Substitutions in a minibinder against a bacterial DUF503 protein

The target was a bacterial protein containing a DUF503 domain. Its site lay mainly across a set of beta strands, where valine, isoleucine and alanine side chains sat alongside a few polar and charged ones.

The target sequence, which may be one domain of the full protein, was: MIIGVCRMELHLPDRHSLKEKRHAVKSLKDRLRHGFNVSVAEVEAHELWQTAVLAAACVGVDRAYVNGVLDQLLHAVGRERDLELVRSQMEFV

The starting design, a helical minibinder of 90 residues, was: SKETEKRIAELRKEAFMVGVKAVAAIDPKEADLREKALEALIYIKFRGLAALDKAKKNVEEIYKKTKNKKLKKLLEEMIELIEKVKKVAS

Folding the sequences together gives this model.
Amino acid sequence: MIIGVCRMELHLPDRHSLKEKRHAVKSLKDRLRHGFNVSVAEVEAHELWQTAVLAAACVGVDRAYVNGVLDQLLHAVGRERDLELVRSQMEFV
Amino acid sequence: SKETEKRIAELRKEAFMVGVKAVAAIDPKEADLREKALEALIYIKFRGLAALDKAKKNVEEIYKKTKNKKLKKLLEEMIELIEKVKKVAS
């Protein structure tokens, strides 16, 4: 059993209130949970309008599978038009 | 202090590793409990009192729903370690 965790730092330049940011982040989390075999949560930067920090976790039988899922998730985040993936970090247990 | 930061990191790592054992103890068919446990691992991995409180809440929800005694002991240990991190960080 392998668990992978990926931390993502996001910039949302078109958001000018916490309400707008929170709506965008909730929408992204929902899409990621439904599109990938992961658990997703917002973990930092809760009070910033244009910054969000998300983390995703994937469990699987081997590292290649888990890495593949998280890589596909990161590529999907990188193609989002309304935000920028500033930094990502992946770890395996 | 650097000693305090090191102690926090060690406790968080210990809580995370106990959490890995808890995920392994959850029947894969109990997908909702497994998802809650994974979410708790995410919160334990990152700093912040809000993240730790959310992790504890998830662990407590699993504890209430499961009848697996081995899993219950792992969840109790997770709660104890989370509380130790909060105490050292305060």

Structures and outcomes alike were computed by a predictive model, not measured at the bench. Each round made substitutions in the best binder so far, the parent, and was judged against it.

The first round, F46V, was predicted to bind worse than the parent. The binder's Phe46 sat in a loop after helix 2 and rested against Val5, Arg7, Val43 and Ala55 of the target. With valine there, the binder could not be placed reliably. Valine was probably too short to cover the surface that the ring had spanned.

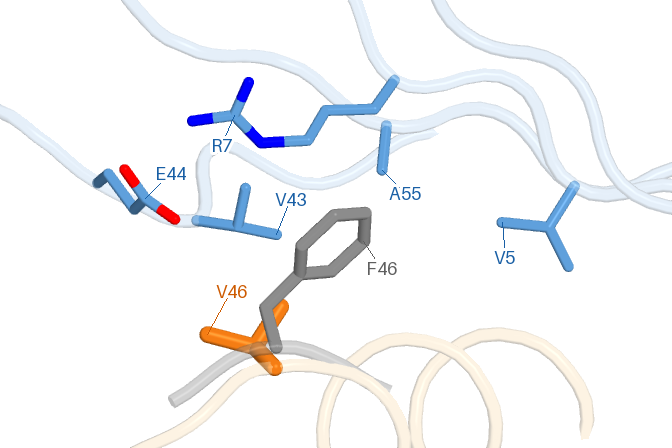
F46V is shown with the old side chain in gray, the new one in orange, and target residues Val5, Arg7, Val43, Glu44 and Ala55 in blue. Dashes in these pictures mark polar contacts in a single prediction; the text goes by what most predictions agree on, which may be fewer bonds.

V23I, in helix 1, scored about level with the parent. Valine and isoleucine both touched the target's Ile3, although in the variant the binder's Leu38 lost its own contact with that residue. The extra methyl group seemed to be tolerated without adding anything, and valine was kept.

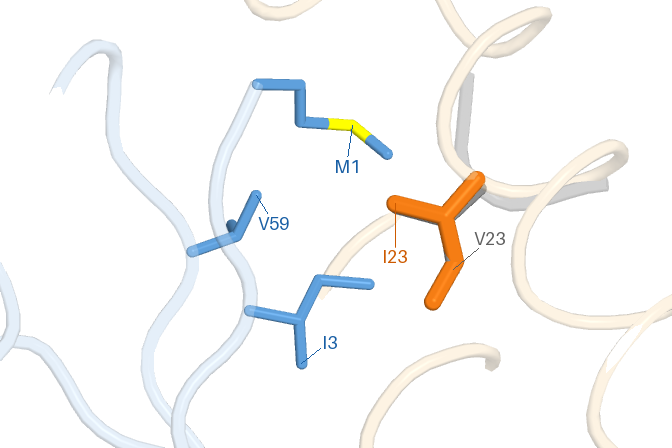
V23I is shown beside target residues Met1, Ile3 and Val59.

L38I/K45R came out behind in the prediction. Both positions lay in helix 2 of the binder, where Leu38 had nestled against the target's Ile3, Ala57 and Val59, and Lys45 had formed a salt bridge with the target's Glu91. The variant gave no dependable model of the complex, and this round alone could not separate the two substitutions.

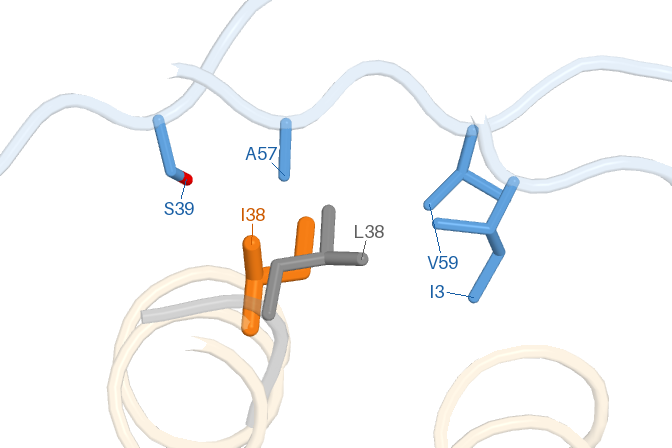
L38I is shown with target residues Ile3, Ser39, Ala57 and Val59.

K45R on its own left predicted binding essentially unchanged. Arginine kept the positive charge and the salt bridge to the target's Glu91. That pointed to L38I as the likely problem in the previous round, perhaps because isoleucine branches closer to the backbone and fills the space differently. The parent retained its lysine.

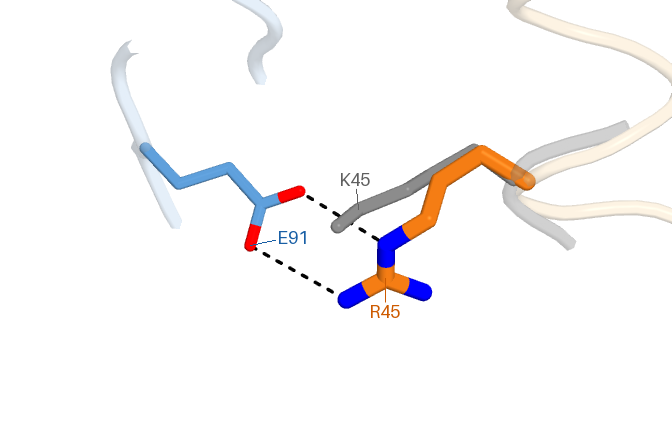
K45R is shown next to the target's Glu91.

V20L/K45S was predicted to bind far more weakly. In the parent, Val20 on helix 1 had touched the target's Ile3 while Lys45 paired with the target's Glu91. The variant's position on the target was uncertain. Serine could not supply a salt bridge, and leucine may have crowded its surroundings, but neither substitution was tested alone.

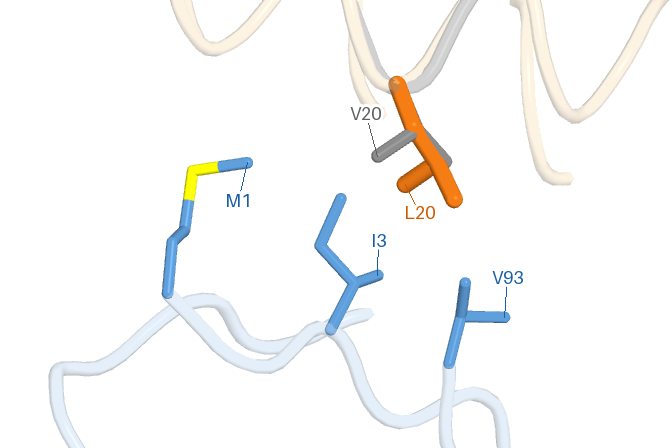
V20L is shown laid onto the parent's pose, with target residues Met1, Ile3 and Val93.

L38F scored below the parent. Leucine had fitted against Ile3, Ala57 and Val59 of the target, whereas the phenylalanine variant found no convincing placement. Both side chains are hydrophobic, so the likely difficulty was shape, with a broad, rigid ring in a space suited to leucine.

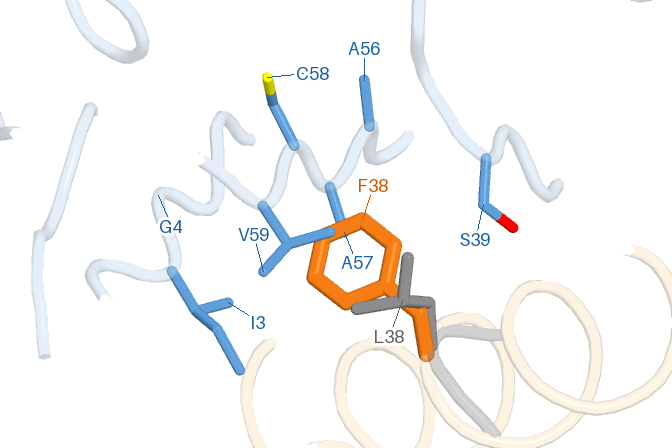
L38F is overlaid on the parent's pose, near target residues including Ile3, Ala57 and Val59.

Back in the loop, F46I was predicted to bind worse. No trustworthy arrangement replaced the ring's contacts with the target's Val5, Arg7, Val43 and Ala55. Isoleucine is larger than valine, but one more carbon apparently did not make up for a flat aromatic face.

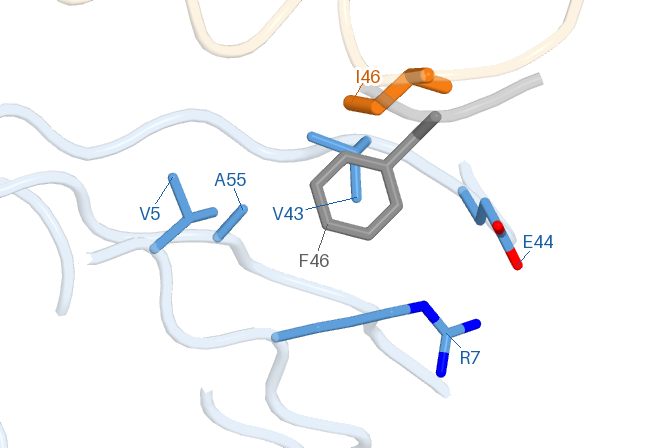
F46I is shown among target residues Val5, Arg7, Val43, Glu44 and Ala55.

With I42V, the design fell behind in the prediction. The binder's Ile42 had reached from helix 2 to Ser39, Ala55, Ala56 and Ala57 of the target, and the variant's contacts could not be assigned with confidence. Because those target residues are small, the binder probably had to supply the bulk, and even one missing methyl group could have left a gap.

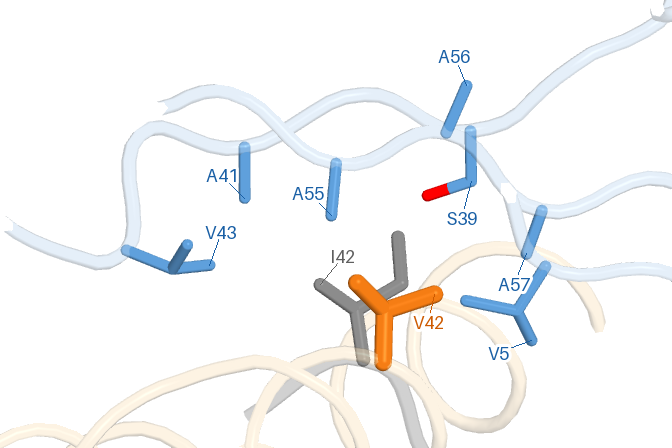
I42V is laid onto the parent's pose, with target residues including Ser39, Ala55, Ala56 and Ala57.

A24V/L38F scored far below the parent. The binder's Ala24, in helix 1, had lain against the target's Met1, and its Leu38 against the target's Ile3, Ala57 and Val59. No reliable complex emerged. The drop was larger than with L38F alone, suggesting that the bulkier valine added a cost, at least in this combination.

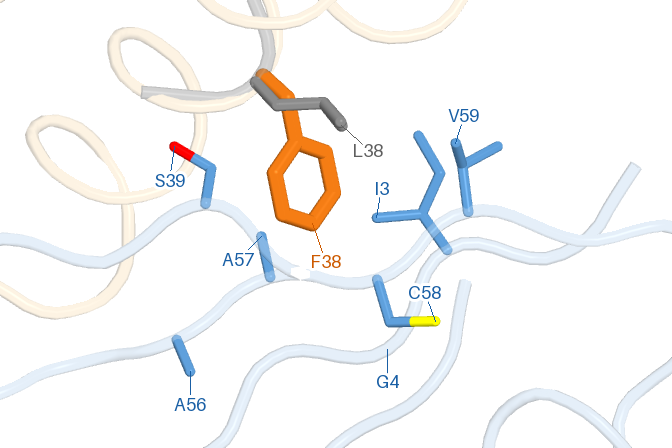
L38F from this pair is overlaid on the parent's pose, near the target's Ile3, Ser39, Ala57 and Val59.

R34G was predicted to bind more weakly. The binder's Arg34, in helix 2, had leaned on the target's Val59, and with glycine the binding arrangement became unclear. Glycine has no side chain to pack and tends to destabilize helices, so either effect could have contributed.

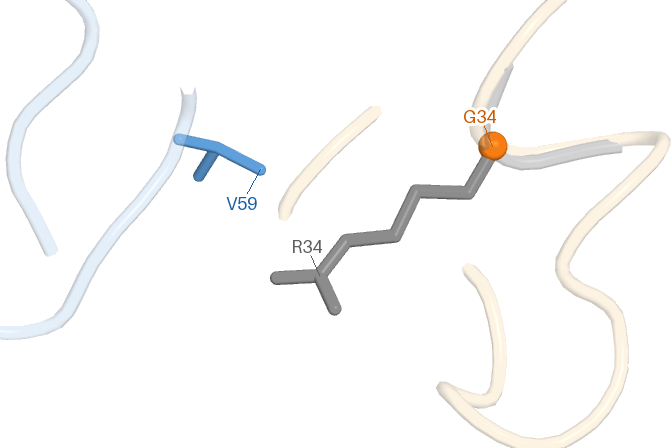
R34G is laid onto the parent's pose beside the target's Val59.

F46L came out far behind in the prediction. Leucine is often a mild replacement for phenylalanine, yet this variant had no well-defined seat on the target. The patch formed by the target's Val5, Arg7, Val43 and Ala55 again appeared to prefer a ring. The contacts did not explain why leucine fared worse than valine or isoleucine.

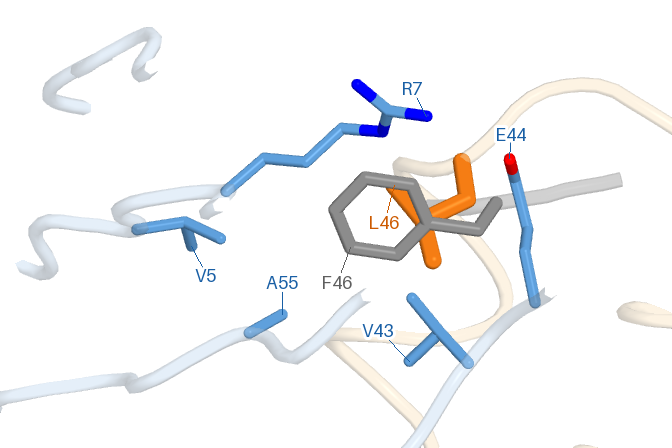
F46L is shown with target residues Val5, Arg7, Val43, Glu44 and Ala55.

The next round, K45N, scored below the parent. The binder's lysine had paired with the target's Glu91, while the shorter, neutral asparagine left the docking uncertain. Since arginine had been tolerated, the position seemed to call for a long, positively charged side chain.

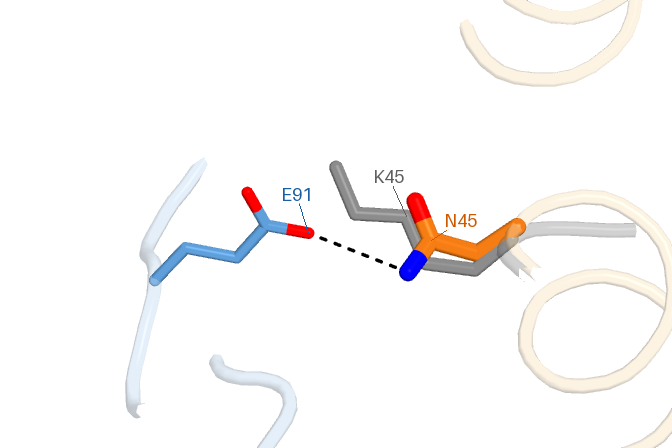
K45N is shown beside the target's Glu91.

F46D was predicted to bind worse. It put a small, charged group where the ring had met the target's Val5, Arg7, Val43 and Ala55. Aspartate might in principle pair with that arginine, but there was no dependable structure to support the idea. Loss of the ring remained the simplest explanation.

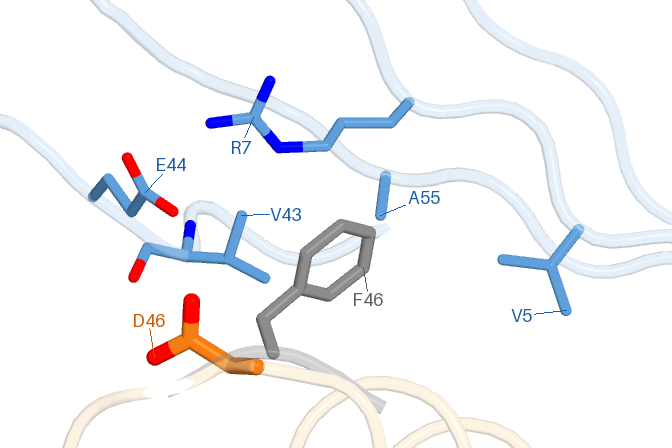
F46D is shown among target residues Val5, Arg7, Val43, Glu44 and Ala55.

E35I came out about even in the prediction. The binder's Glu35, in helix 2, had only grazed Arg33 and Ser39 of the target, and isoleucine merely brushed that serine. Elsewhere, the binder's Met17 lost contact with the target's Val93. Hydrophobicity alone seemed to offer little here, and the starting design remained the parent.

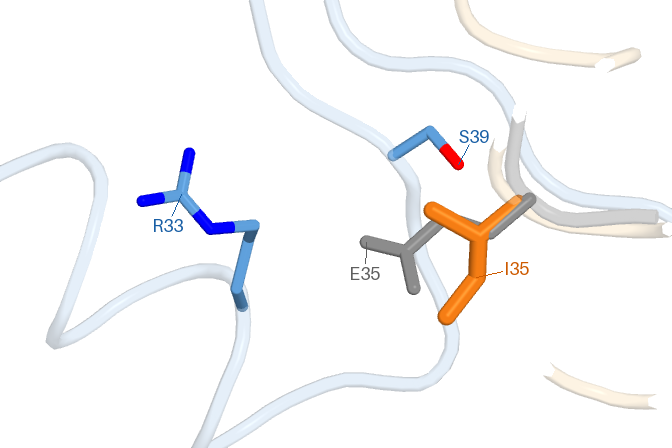
E35I is shown with target residues Arg33 and Ser39.

At the same position, E35Y was predicted to bind far more tightly. Where glutamate had hardly engaged, tyrosine formed a hydrogen bond to the target's Asn37, packed against its Val38, and made a backbone hydrogen bond with its Ser39. The binder's Ile42 also gained contact with the target's Val40. A ring carrying a hydroxyl probably suited this partly polar spot because it could pack and hydrogen bond at once. This variant became the parent.

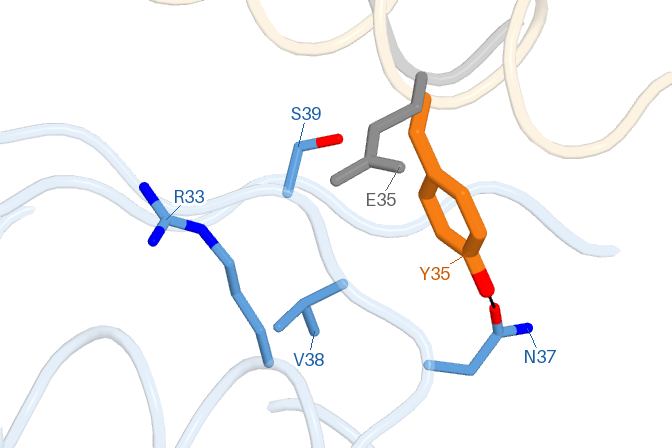
E35Y is shown with target residues Arg33, Asn37, Val38 and Ser39.

R34Q/Y35N scored below that new parent. Glutamine still rested on the target's Val59, as arginine had. Asparagine kept the backbone hydrogen bond to the target's Ser39 and added another bond to it, but gave up the target's Asn37 and Val38. The binder's Val23 also lost contact with the target's Val59, as did the binder's Ile42 with the target's Ser39 and Val40. The added hydrogen bond apparently could not offset these losses.

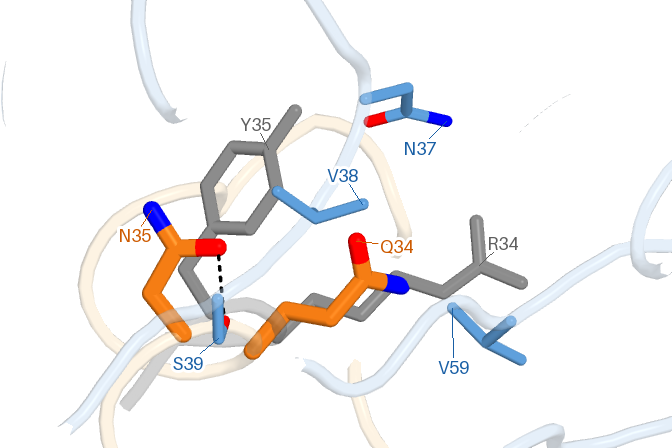
R34Q/Y35N is shown with target residues Asn37, Val38, Ser39 and Val59.

R34Q alone was predicted to bind better, which implicated Y35N in the preceding result. Arginine and glutamine both lay against the target's Val59, so the contacts did not account for the gain. Possibly a neutral side chain sat more comfortably beside valine while still providing the packing that glycine could not. Gln34 was carried forward in the binder together with Tyr35.

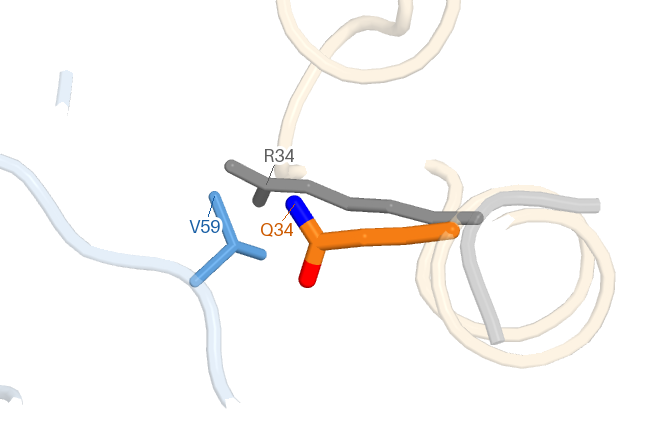
R34Q is shown next to the target's Val59.

L38F/F46Q was predicted to bind far more weakly. The parent's Leu38 had contacted the target's Ile3, Ala57, Cys58 and Val59, and the parent's Phe46 had covered the target's Val5, Arg7, Val43 and Ala55. With both replaced, the model offered no clear placement. Their shares of the loss could not be separated, though the result agreed with earlier rounds at each position. The parent stayed as it was.

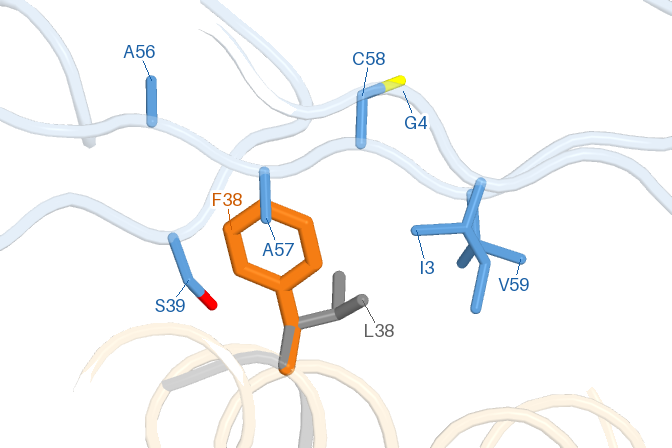
L38F from this pair is laid onto the parent's pose, with target residues including Ile3, Ala57, Cys58 and Val59.

A31K/Y43E, both in helix 2, came out far ahead in the prediction. The binder's Ala31 had made no consistent contact, and lysine only skimmed the target's Asn37. Glutamate at position 43 touched the target's Ala41, as tyrosine had. More changed elsewhere: the binder's Glu39 formed a salt bridge with the target's Arg33, and the binder's Ile42 gained the target's Val5 and Ala41 while leaving the target's Ser39. Binder residues Val20 and Val23 lost contact with the target's Ile3 and Val59, respectively. The binder may have settled a little differently on the strands, though neither substitution could be credited alone. Both were kept.

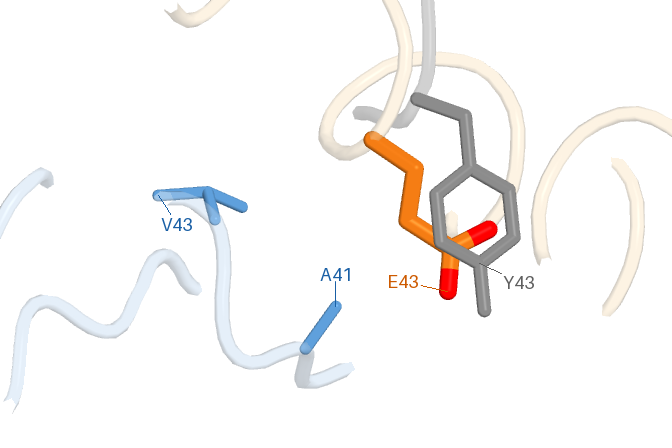
Y43E is shown with target residues Ala41 and Val43.

The best design overall carried A31K/R34Q/E35Y/Y43E and was predicted to bind far better than the starting design. Its sequence was: SKETEKRIAELRKEAFMVGVKAVAAIDPKEKDLQYKALEALIEIKFRGLAALDKAKKNVEEIYKKTKNKKLKKLLEEMIELIEKVKKVAS

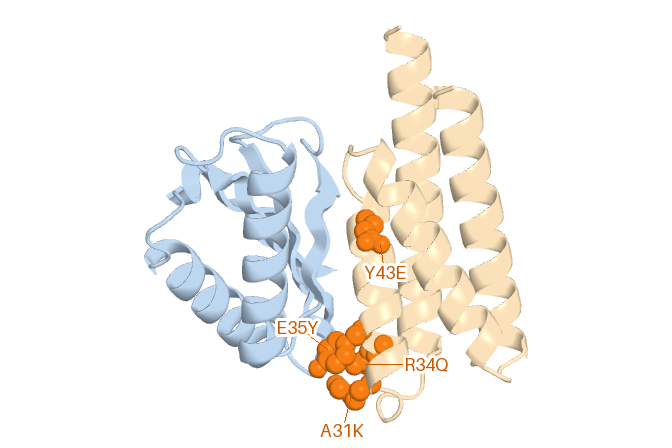
The whole final complex is shown with the target in pale blue, the binder in pale orange, and side chains that differ from the start as orange spheres.

The predictions favored an interface carried by the binder's helix 2 and the loop after it, with hydrophobic side chains of particular shapes. Leucine at 38 met the target's Ile3, Ala57 and Val59, isoleucine at 42 covered the target's Ala55 through Ala57, and phenylalanine at 46 spread across the target's Val5, Arg7, Val43 and Ala55. Around that core, they favored tyrosine at 35 for both packing and hydrogen bonds, glutamine at 34, and lysine or arginine at 45 to reach the target's Glu91. Lysine at 31 and glutamate at 43 were favored as a pair.

The predictions argued against removing the ring at 46, reshaping 38, shortening 42, neutralizing 45 or putting glycine at 34. Larger side chains at 20 and 24 in helix 1 were suspect too, though they were tried only in combination. At the core of this site, even a conservative hydrophobic swap was predicted to weaken binding.